User: What chemical problem does this site on 2-C-methyl-D-erythritol 2,4-cyclodiphosphate synthase from Mycoplasmoidaceae pose for a 67-residue minibinder?

Target: MYKIGNSIDIHNLEKTSNLQKLGGLNLDLGYKILAHSDGDIIFHAISESIIGALSKGDLGDYFSDKLDKNKDLDSLIILEHCLKLLKNENYEICNIDLSIICENIILNPYKNQIKENLIKLFKIDSINIKATRFEKESNQIQCNCVILIKKII

Starting binder: DDDDDDELSEIYRQMFAAIARVMFEDGASEDEAYAALKQFNEQNGGRYSRLAARYFREFKAMKAARQ

Folding the sequences together gives this model.
Amino acid sequence: MYKIGNSIDIHNLEKTSNLQKLGGLNLDLGYKILAHSDGDIIFHAISESIIGALSKGDLGDYFSDKLDKNKDLDSLIILEHCLKLLKNENYEICNIDLSIICENIILNPYKNQIKENLIKLFKIDSINIKATRFEKESNQIQCNCVILIKKII
Amino acid sequence: DDDDDDELSEIYRQMFAAIARVMFEDGASEDEAYAALKQFNEQNGGRYSRLAARYFREFKAMKAARQ
């Protein structure tokens, strides 16, 4: 039994000299991703895709930002909870496909580091990260994620 | 008909292509591939029915070529 989850995550950017978390790495991107959490849109998009694939609504259904003060939550904690849900339902990840669209940040230098960290975290090799530009002026970063999961027996 | 050449349409085309390829490599049946491509299209409001049909045909072609 195969299931598909997908998500689209769009955030505004703000210039900064501080590091920004992306794909579990603290990177010198020149920008902060404006979010209620740590701004790791890759972990967030993957988490949303998992919840969607399991037909469990969205992250708001599990992590009410009014009830558990989600603005302070580490994106890895959210992702680890989503991975527990997969395991409890006897699903494994077959593929993670990420497309990051951003005009203001050149992501090519970071893609291999991010991919290697994701392979290590998810323990699968079938992970792809594509980076592209809006081809117009934009102060946004967008992450599209598609996850393919398969039931284990 | 929407503009199939815009950046978002190309992203979705590549995602449909990846679903078909990974399922073929994993040994999925035609029925399983059809259901997954249909599900992805439905998750996107049914907007990409031509892409779903295209990549189902590509999946079948890959299986036929392996024989």
């Amino acid at each position: 039994m195969y299931k598909i989850g997908n998500s689209i995550d769009i955030h505004n950017l703000e210039k900064t000299s501080n590091l920004q978390k992306l794909g579990g790495l603290n990177l010198d991107l020149g920008y902060k991703i404006l979010a209620h959490s740590d701004g790791d849109i890759i972990f967030h998009a993957i988490s949303e895709s998992i919840i969607g694939a399991l037909s469990k609504g969205d992250l708001g259904d599990y992590f009410s930002d009014k009830l558990d003060k989600n603005k302070d939550l580490d994106s890895l904690i959210i992702l680890e909870h989503c991975l527990k849900l997969l395991k409890n339902e006897n699903y494994e990840i077959c593929n993670i496909d990420l497309s990051i669209i951003c005009e203001n940040i050149i992501l090519n230098p970071y893609k291999n580091q991010i991919k290697e960290n994701l392979i290590k975290l998810f323990k699968i090799d079938s992970i792809n990260i594509k980076a592209t530009r809006f081809e117009k002026e934009s102060n946004q970063i967008q992450c599209n994620c598609v996850i393919l999961i398969k039931k284990i027996i | 008909d929407d503009d199939d050449d815009d950046e978002l349409s190309e992203i979705y085309r590549q995602m449909f292509a990846a679903i078909a390829r990974v399922m073929f490599e994993d040994g999925a049946s035609e029925d399983e591939a059809y259901a997954a491509l249909k599900q992805f299209n439905e998750q996107n409001g049914g907007r990409y029915s031509r892409l779903a049909a295209r990549y189902f045909r590509e999946f079948k072609a890959m299986k036929a070529a392996r024989q």

Expert: The site is mostly β-strands, where greasy side chains lie beside polar ones, so a binder must cover the former without stranding the latter. Binder helix 1 lies across target V146, L148 and N144, helix 2 covers target I4, and both helices and their connecting loop meet target Y2. All structures and outcomes here come from computer prediction, not from laboratory measurement.

User: With that as the template, what does E32->R do?

Expert: It is predicted to diminish binding sharply. E32, in helix 2, rests against target Y2, and the mutant has no reliable placement. Reversing the charge near target K150 may be unfavorable.

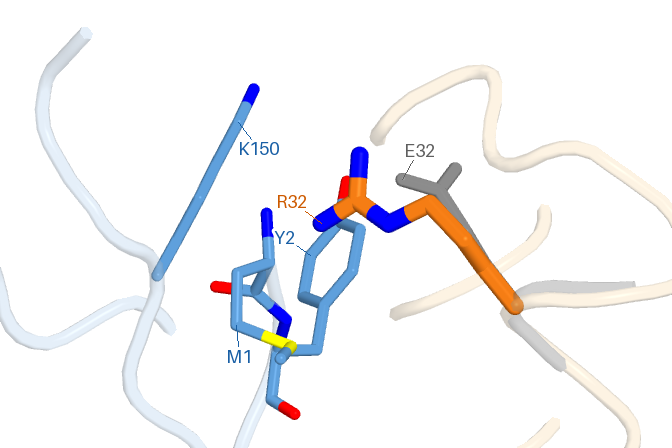
E32->R overlaid on the template's pose near target M1, Y2 and K150, with the old side chain gray, the new one orange and target residues blue. Throughout, dashed lines are the polar contacts of just the one model drawn; the description keeps to bonds found in a majority of the models.

User: What about I11->H/E32->Y/Q43->V?

Expert: Predicted binding diminishes greatly. In the template, I11 of helix 1 touches target I101 and N144, E32 meets target Y2, and Q43 of helix 2 hydrogen-bonds to target N6 and the I4 backbone. Valine's side chain cannot make those bonds, but the mutant's pose is uncertain and no mutation can be singled out.

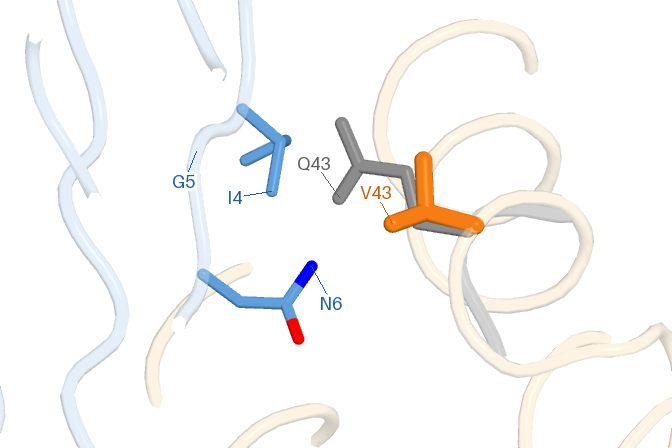
Q43->V overlaid on the template's pose near target I4, G5 and N6.

User: And I11->F/Q14->S/M23->V?

Expert: This too is predicted to diminish binding greatly, leaving no dependable pose. It enlarges I11 while shortening Q14, which lies against target K130, and M23, which covers target Y2 and L148. Any of these could upset the fit of helix 1.

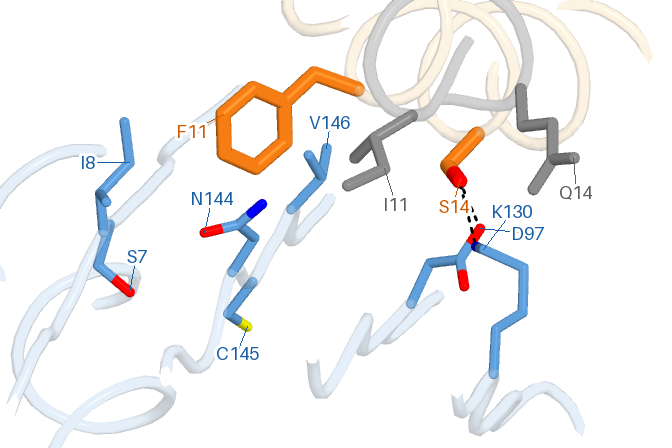
I11->F and Q14->S near target I8, K130 and N144.

User: How does Y12->H fare?

Expert: Binding is predicted to stay about the same. Y12, in helix 1, only grazes target I8 and N144, and histidine still brushes N144, so there seems little to lose in this pose.

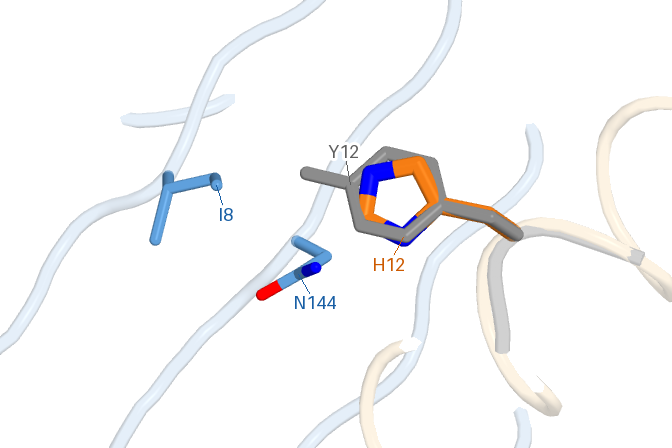
Y12->H beside target I8 and N144.

User: And Q39->L?

Expert: It is predicted to diminish binding. Q39, in helix 2, lies against target I4 and hydrogen-bonds to its backbone. Leucine hardly reaches I4, and binder M15 and Q43 also lose some packing. An exposed backbone probably suits an amide better than a hydrocarbon.

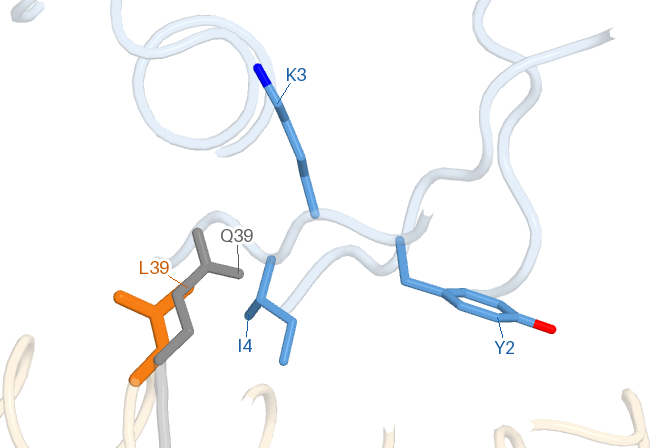
Q39->L beside target Y2, K3 and I4.

User: What happens with L8->F/I11->V/A28->G?

Expert: The trio is predicted to diminish binding severely. L8, in helix 1, skims target Q142, I11 meets target I101 and N144, and loop residue A28 sits against target Y2. Valine and glycine offer less packing surface, but without a credible mutant pose the cause stays open.

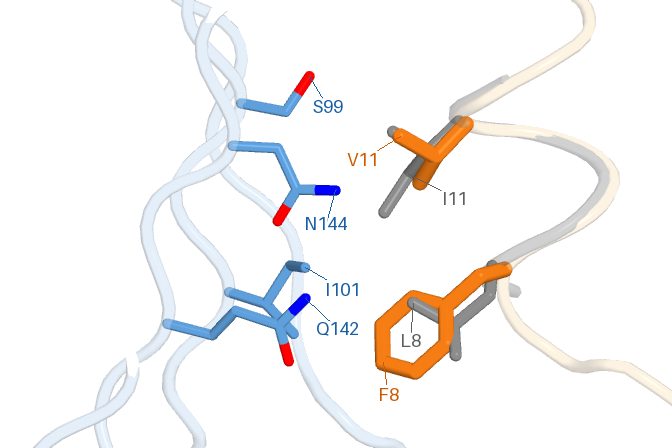
I11->V and L8->F overlaid on the template's pose near target I101, Q142 and N144.

User: What about Q43->N?

Expert: It is predicted to boost binding greatly, and becomes the template. The shorter amide gives up target I4 and N6 and hydrogen-bonds to the backbone of target G52. Binder Y12 now bonds to target N6, while binder I19 gains target L148 and binder A36 gains target Y2. Binder Q14, Q39 and F40 lose some packing. The benefit may come from the whole interface settling differently.

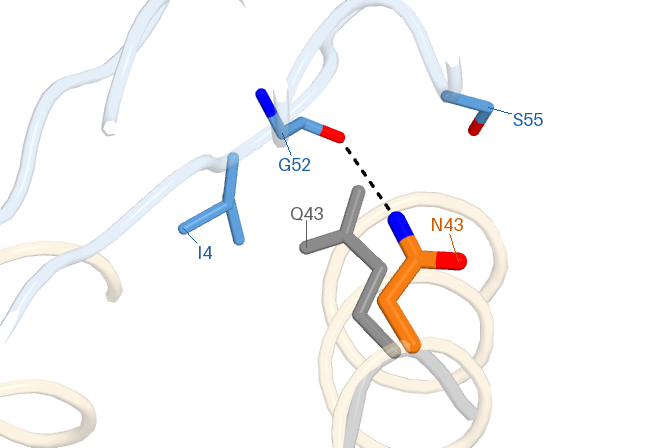
Q43->N near target I4, G52 and S55, with the old binder overlaid on the new pose.

User: From there, what does Y12->F/M15->V/N43->L do?

Expert: Predicted binding diminishes steeply. Phenylalanine lacks the hydroxyl for bonding to target N6 and makes no lasting contact. M15, in helix 1, spans target N6, N144 and V146, whereas valine reaches only V146. Leucine forfeits the bond to target G52. Each loss could contribute.

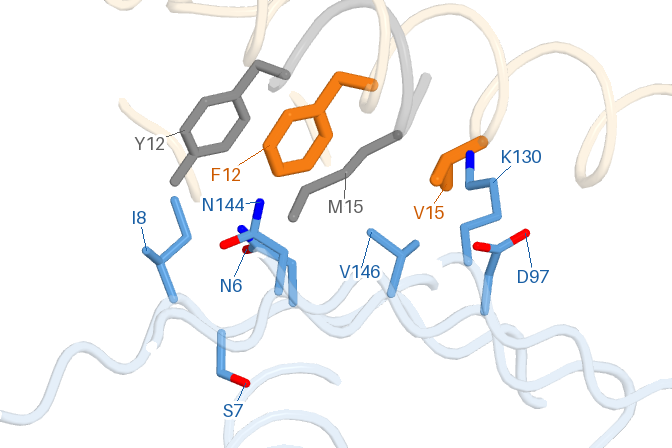
M15->V and Y12->F near target N6, I8, N144 and V146.

User: And A28->I?

Expert: It is predicted to diminish binding substantially. Isoleucine still touches target Y2, but binder M23 and E32 no longer do. The branched side chain seems to crowd its neighbors off the ring.

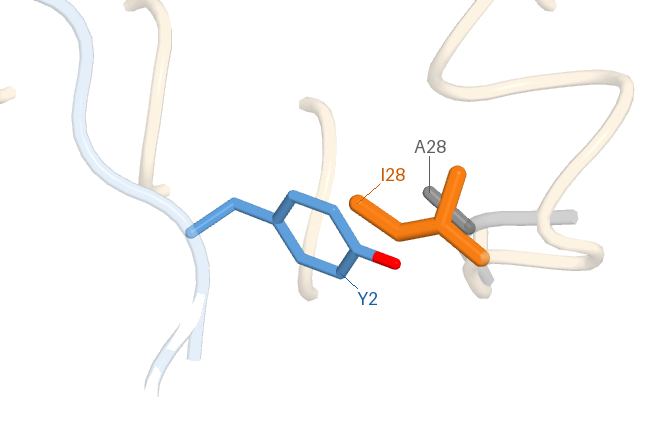
A28->I beside target Y2.

User: How about E32->R/A36->G/Q39->D?

Expert: Together they are predicted to diminish binding heavily, and no clear pose emerges. In the template, E32 meets target Y2, A36 meets target Y2 and I4, and Q39 touches target K3 and bonds to the I4 backbone. Glycine may loosen helix 2, though E32->R alone already fares badly in the starting binder.

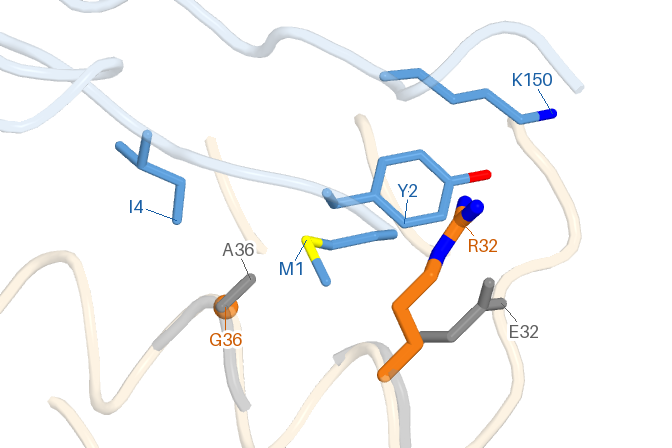
E32->R and A36->G overlaid on the template's pose near target Y2, I4 and K150.

User: What about Y12->H/M15->K/L37->N?

Expert: The set is predicted to diminish binding greatly. Lysine gains a salt bridge to target D97 and a hydrogen bond to target S99, but histidine loses the bond to target N6. Position 37, in helix 2, loses its faint touch on target I4, and binder A36 leaves I4 too. New contacts from binder Y48 and Y55 suggest a shifted fit, and partly burying a charge may cost more than the salt bridge returns.

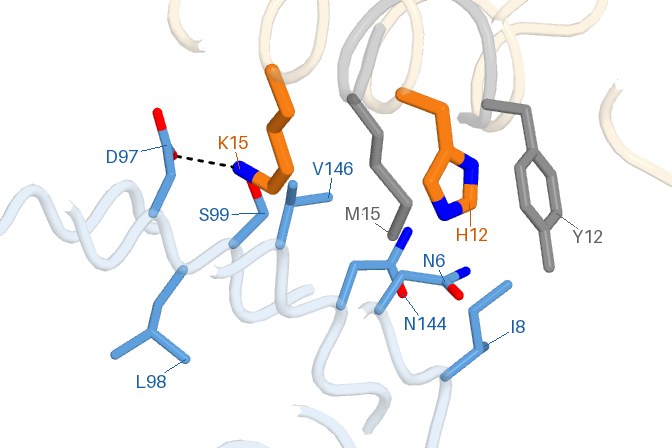
M15->K and Y12->H near target N6, D97, S99 and V146.

User: And I19->S/V22->A/D26->E?

Expert: These are predicted to boost binding, so the template takes on all three. Serine keeps target I4 but releases V146 and L148, while alanine retains valine's contacts with target N95 and L148. Glutamate lies against target Y2 and C94, giving up aspartate's hydrogen bond to Y2 and salt bridge to target K150. Binder A18 now reaches target D97. Smaller side chains may let helix 1 sit closer, but the mutations' shares cannot be separated.

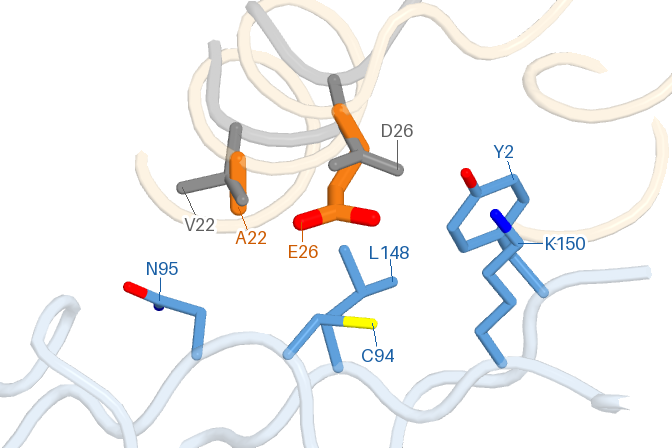
D26->E and V22->A near target Y2, C94, N95, L148 and K150.

User: What does Y12->R/M23->S/E26->D do to that template?

Expert: It is predicted to diminish binding markedly, with no trustworthy pose. It replaces the tyrosine bonded to target N6 and shortens two side chains that lie against target Y2. Aspartate at 26 is compatible with earlier templates, so the other two are likelier suspects.

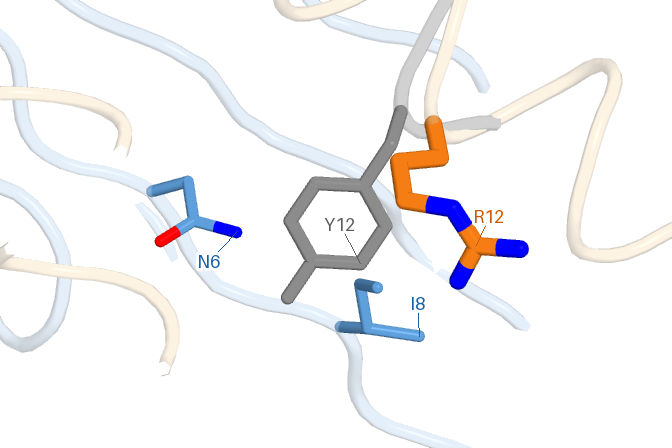
Y12->R overlaid on the template's pose near target N6 and I8.

User: And A28->W?

Expert: Predicted binding diminishes drastically. Alanine tucks against target Y2, whereas the tryptophan mutant finds no convincing placement. As with isoleucine, room is probably lacking.

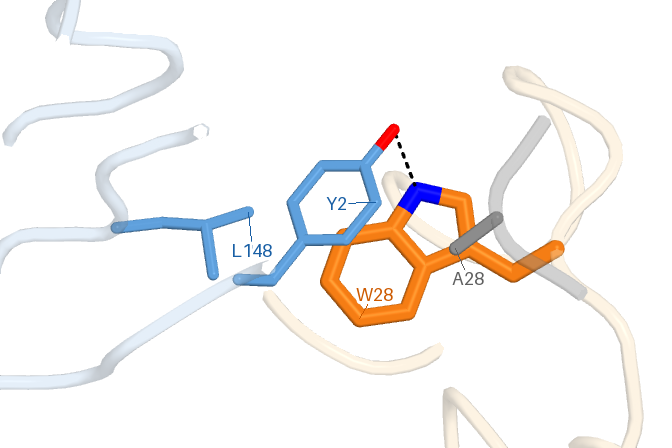
A28->W near target Y2 and L148.

User: What about Q14->S?

Expert: It is predicted to leave binding essentially unchanged. Q14 hydrogen-bonds to target K130, which serine scarcely reaches. That bond apparently adds little, perhaps because water can replace it. The template keeps Q14.

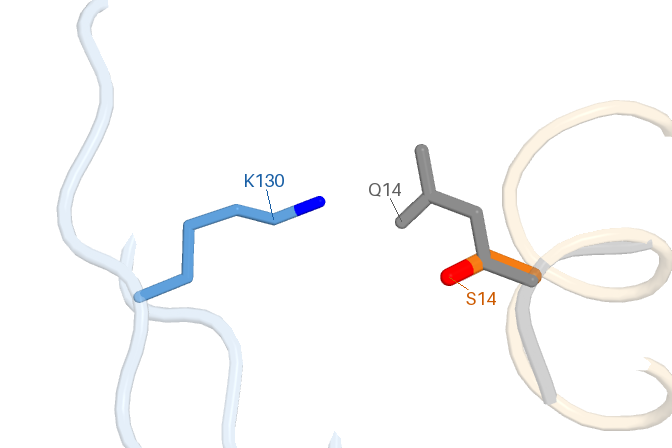
Q14->S beside target K130.

User: And M23->P?

Expert: It is predicted to diminish binding strongly. Proline keeps target L148 but loses Y2, and binder Y12 and Q14 lose their bonds to target N6 and K130. New contacts from binder E26, Q39 and N44 do not compensate. Proline lacks a backbone NH and probably distorts helix 1.

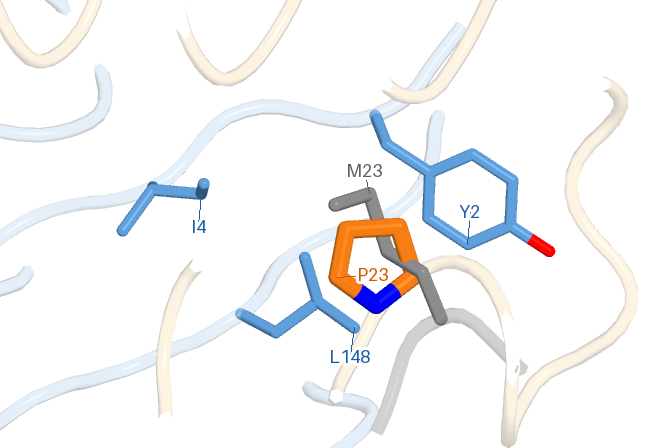
M23->P near target Y2, I4 and L148.

User: Which design is best overall?

Expert: The one carrying I19->S/V22->A/D26->E/Q43->N. It is predicted to boost binding greatly over the start, with a confidently modelled interface.

Final binder: DDDDDDELSEIYRQMFAASARAMFEEGASEDEAYAALKQFNENNGGRYSRLAARYFREFKAMKAARQ

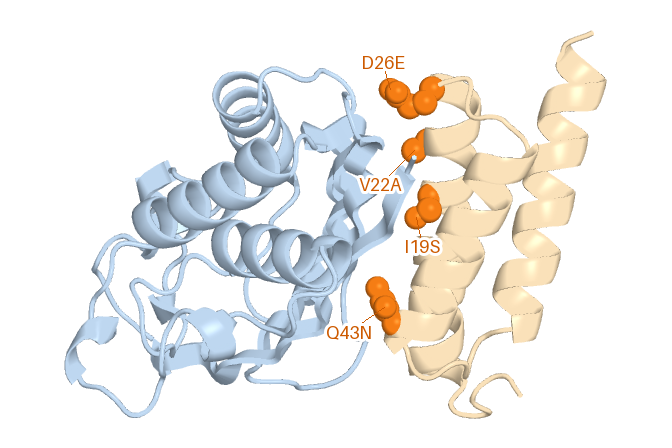
The final complex, with the target pale blue, the binder pale orange and the side chains that differ from the start as orange spheres.

User: What does this target want from a binder?

Expert: The predictions favor enclosing target Y2 with binder M23, E26, E32 and a small alanine at 28. Binder A36 and F40 cover target I4, and uncharged M15 spans target N6, I8, N144 and V146, with binder I11 alongside. Small side chains at 19 and 22 are favored, though only as a package with E26.

Among polar groups, the predictions favor a short amide at 43, which bonds to target S55 in the final model, and glutamine over leucine at 39. Binder Y12 supplies a hydrogen bond to target N6, though its value is never isolated, while position 14 tolerates serine.

They disfavor bulk at 28, arginine at 32 and proline at 23, and an added salt bridge is no guarantee of stronger predicted binding.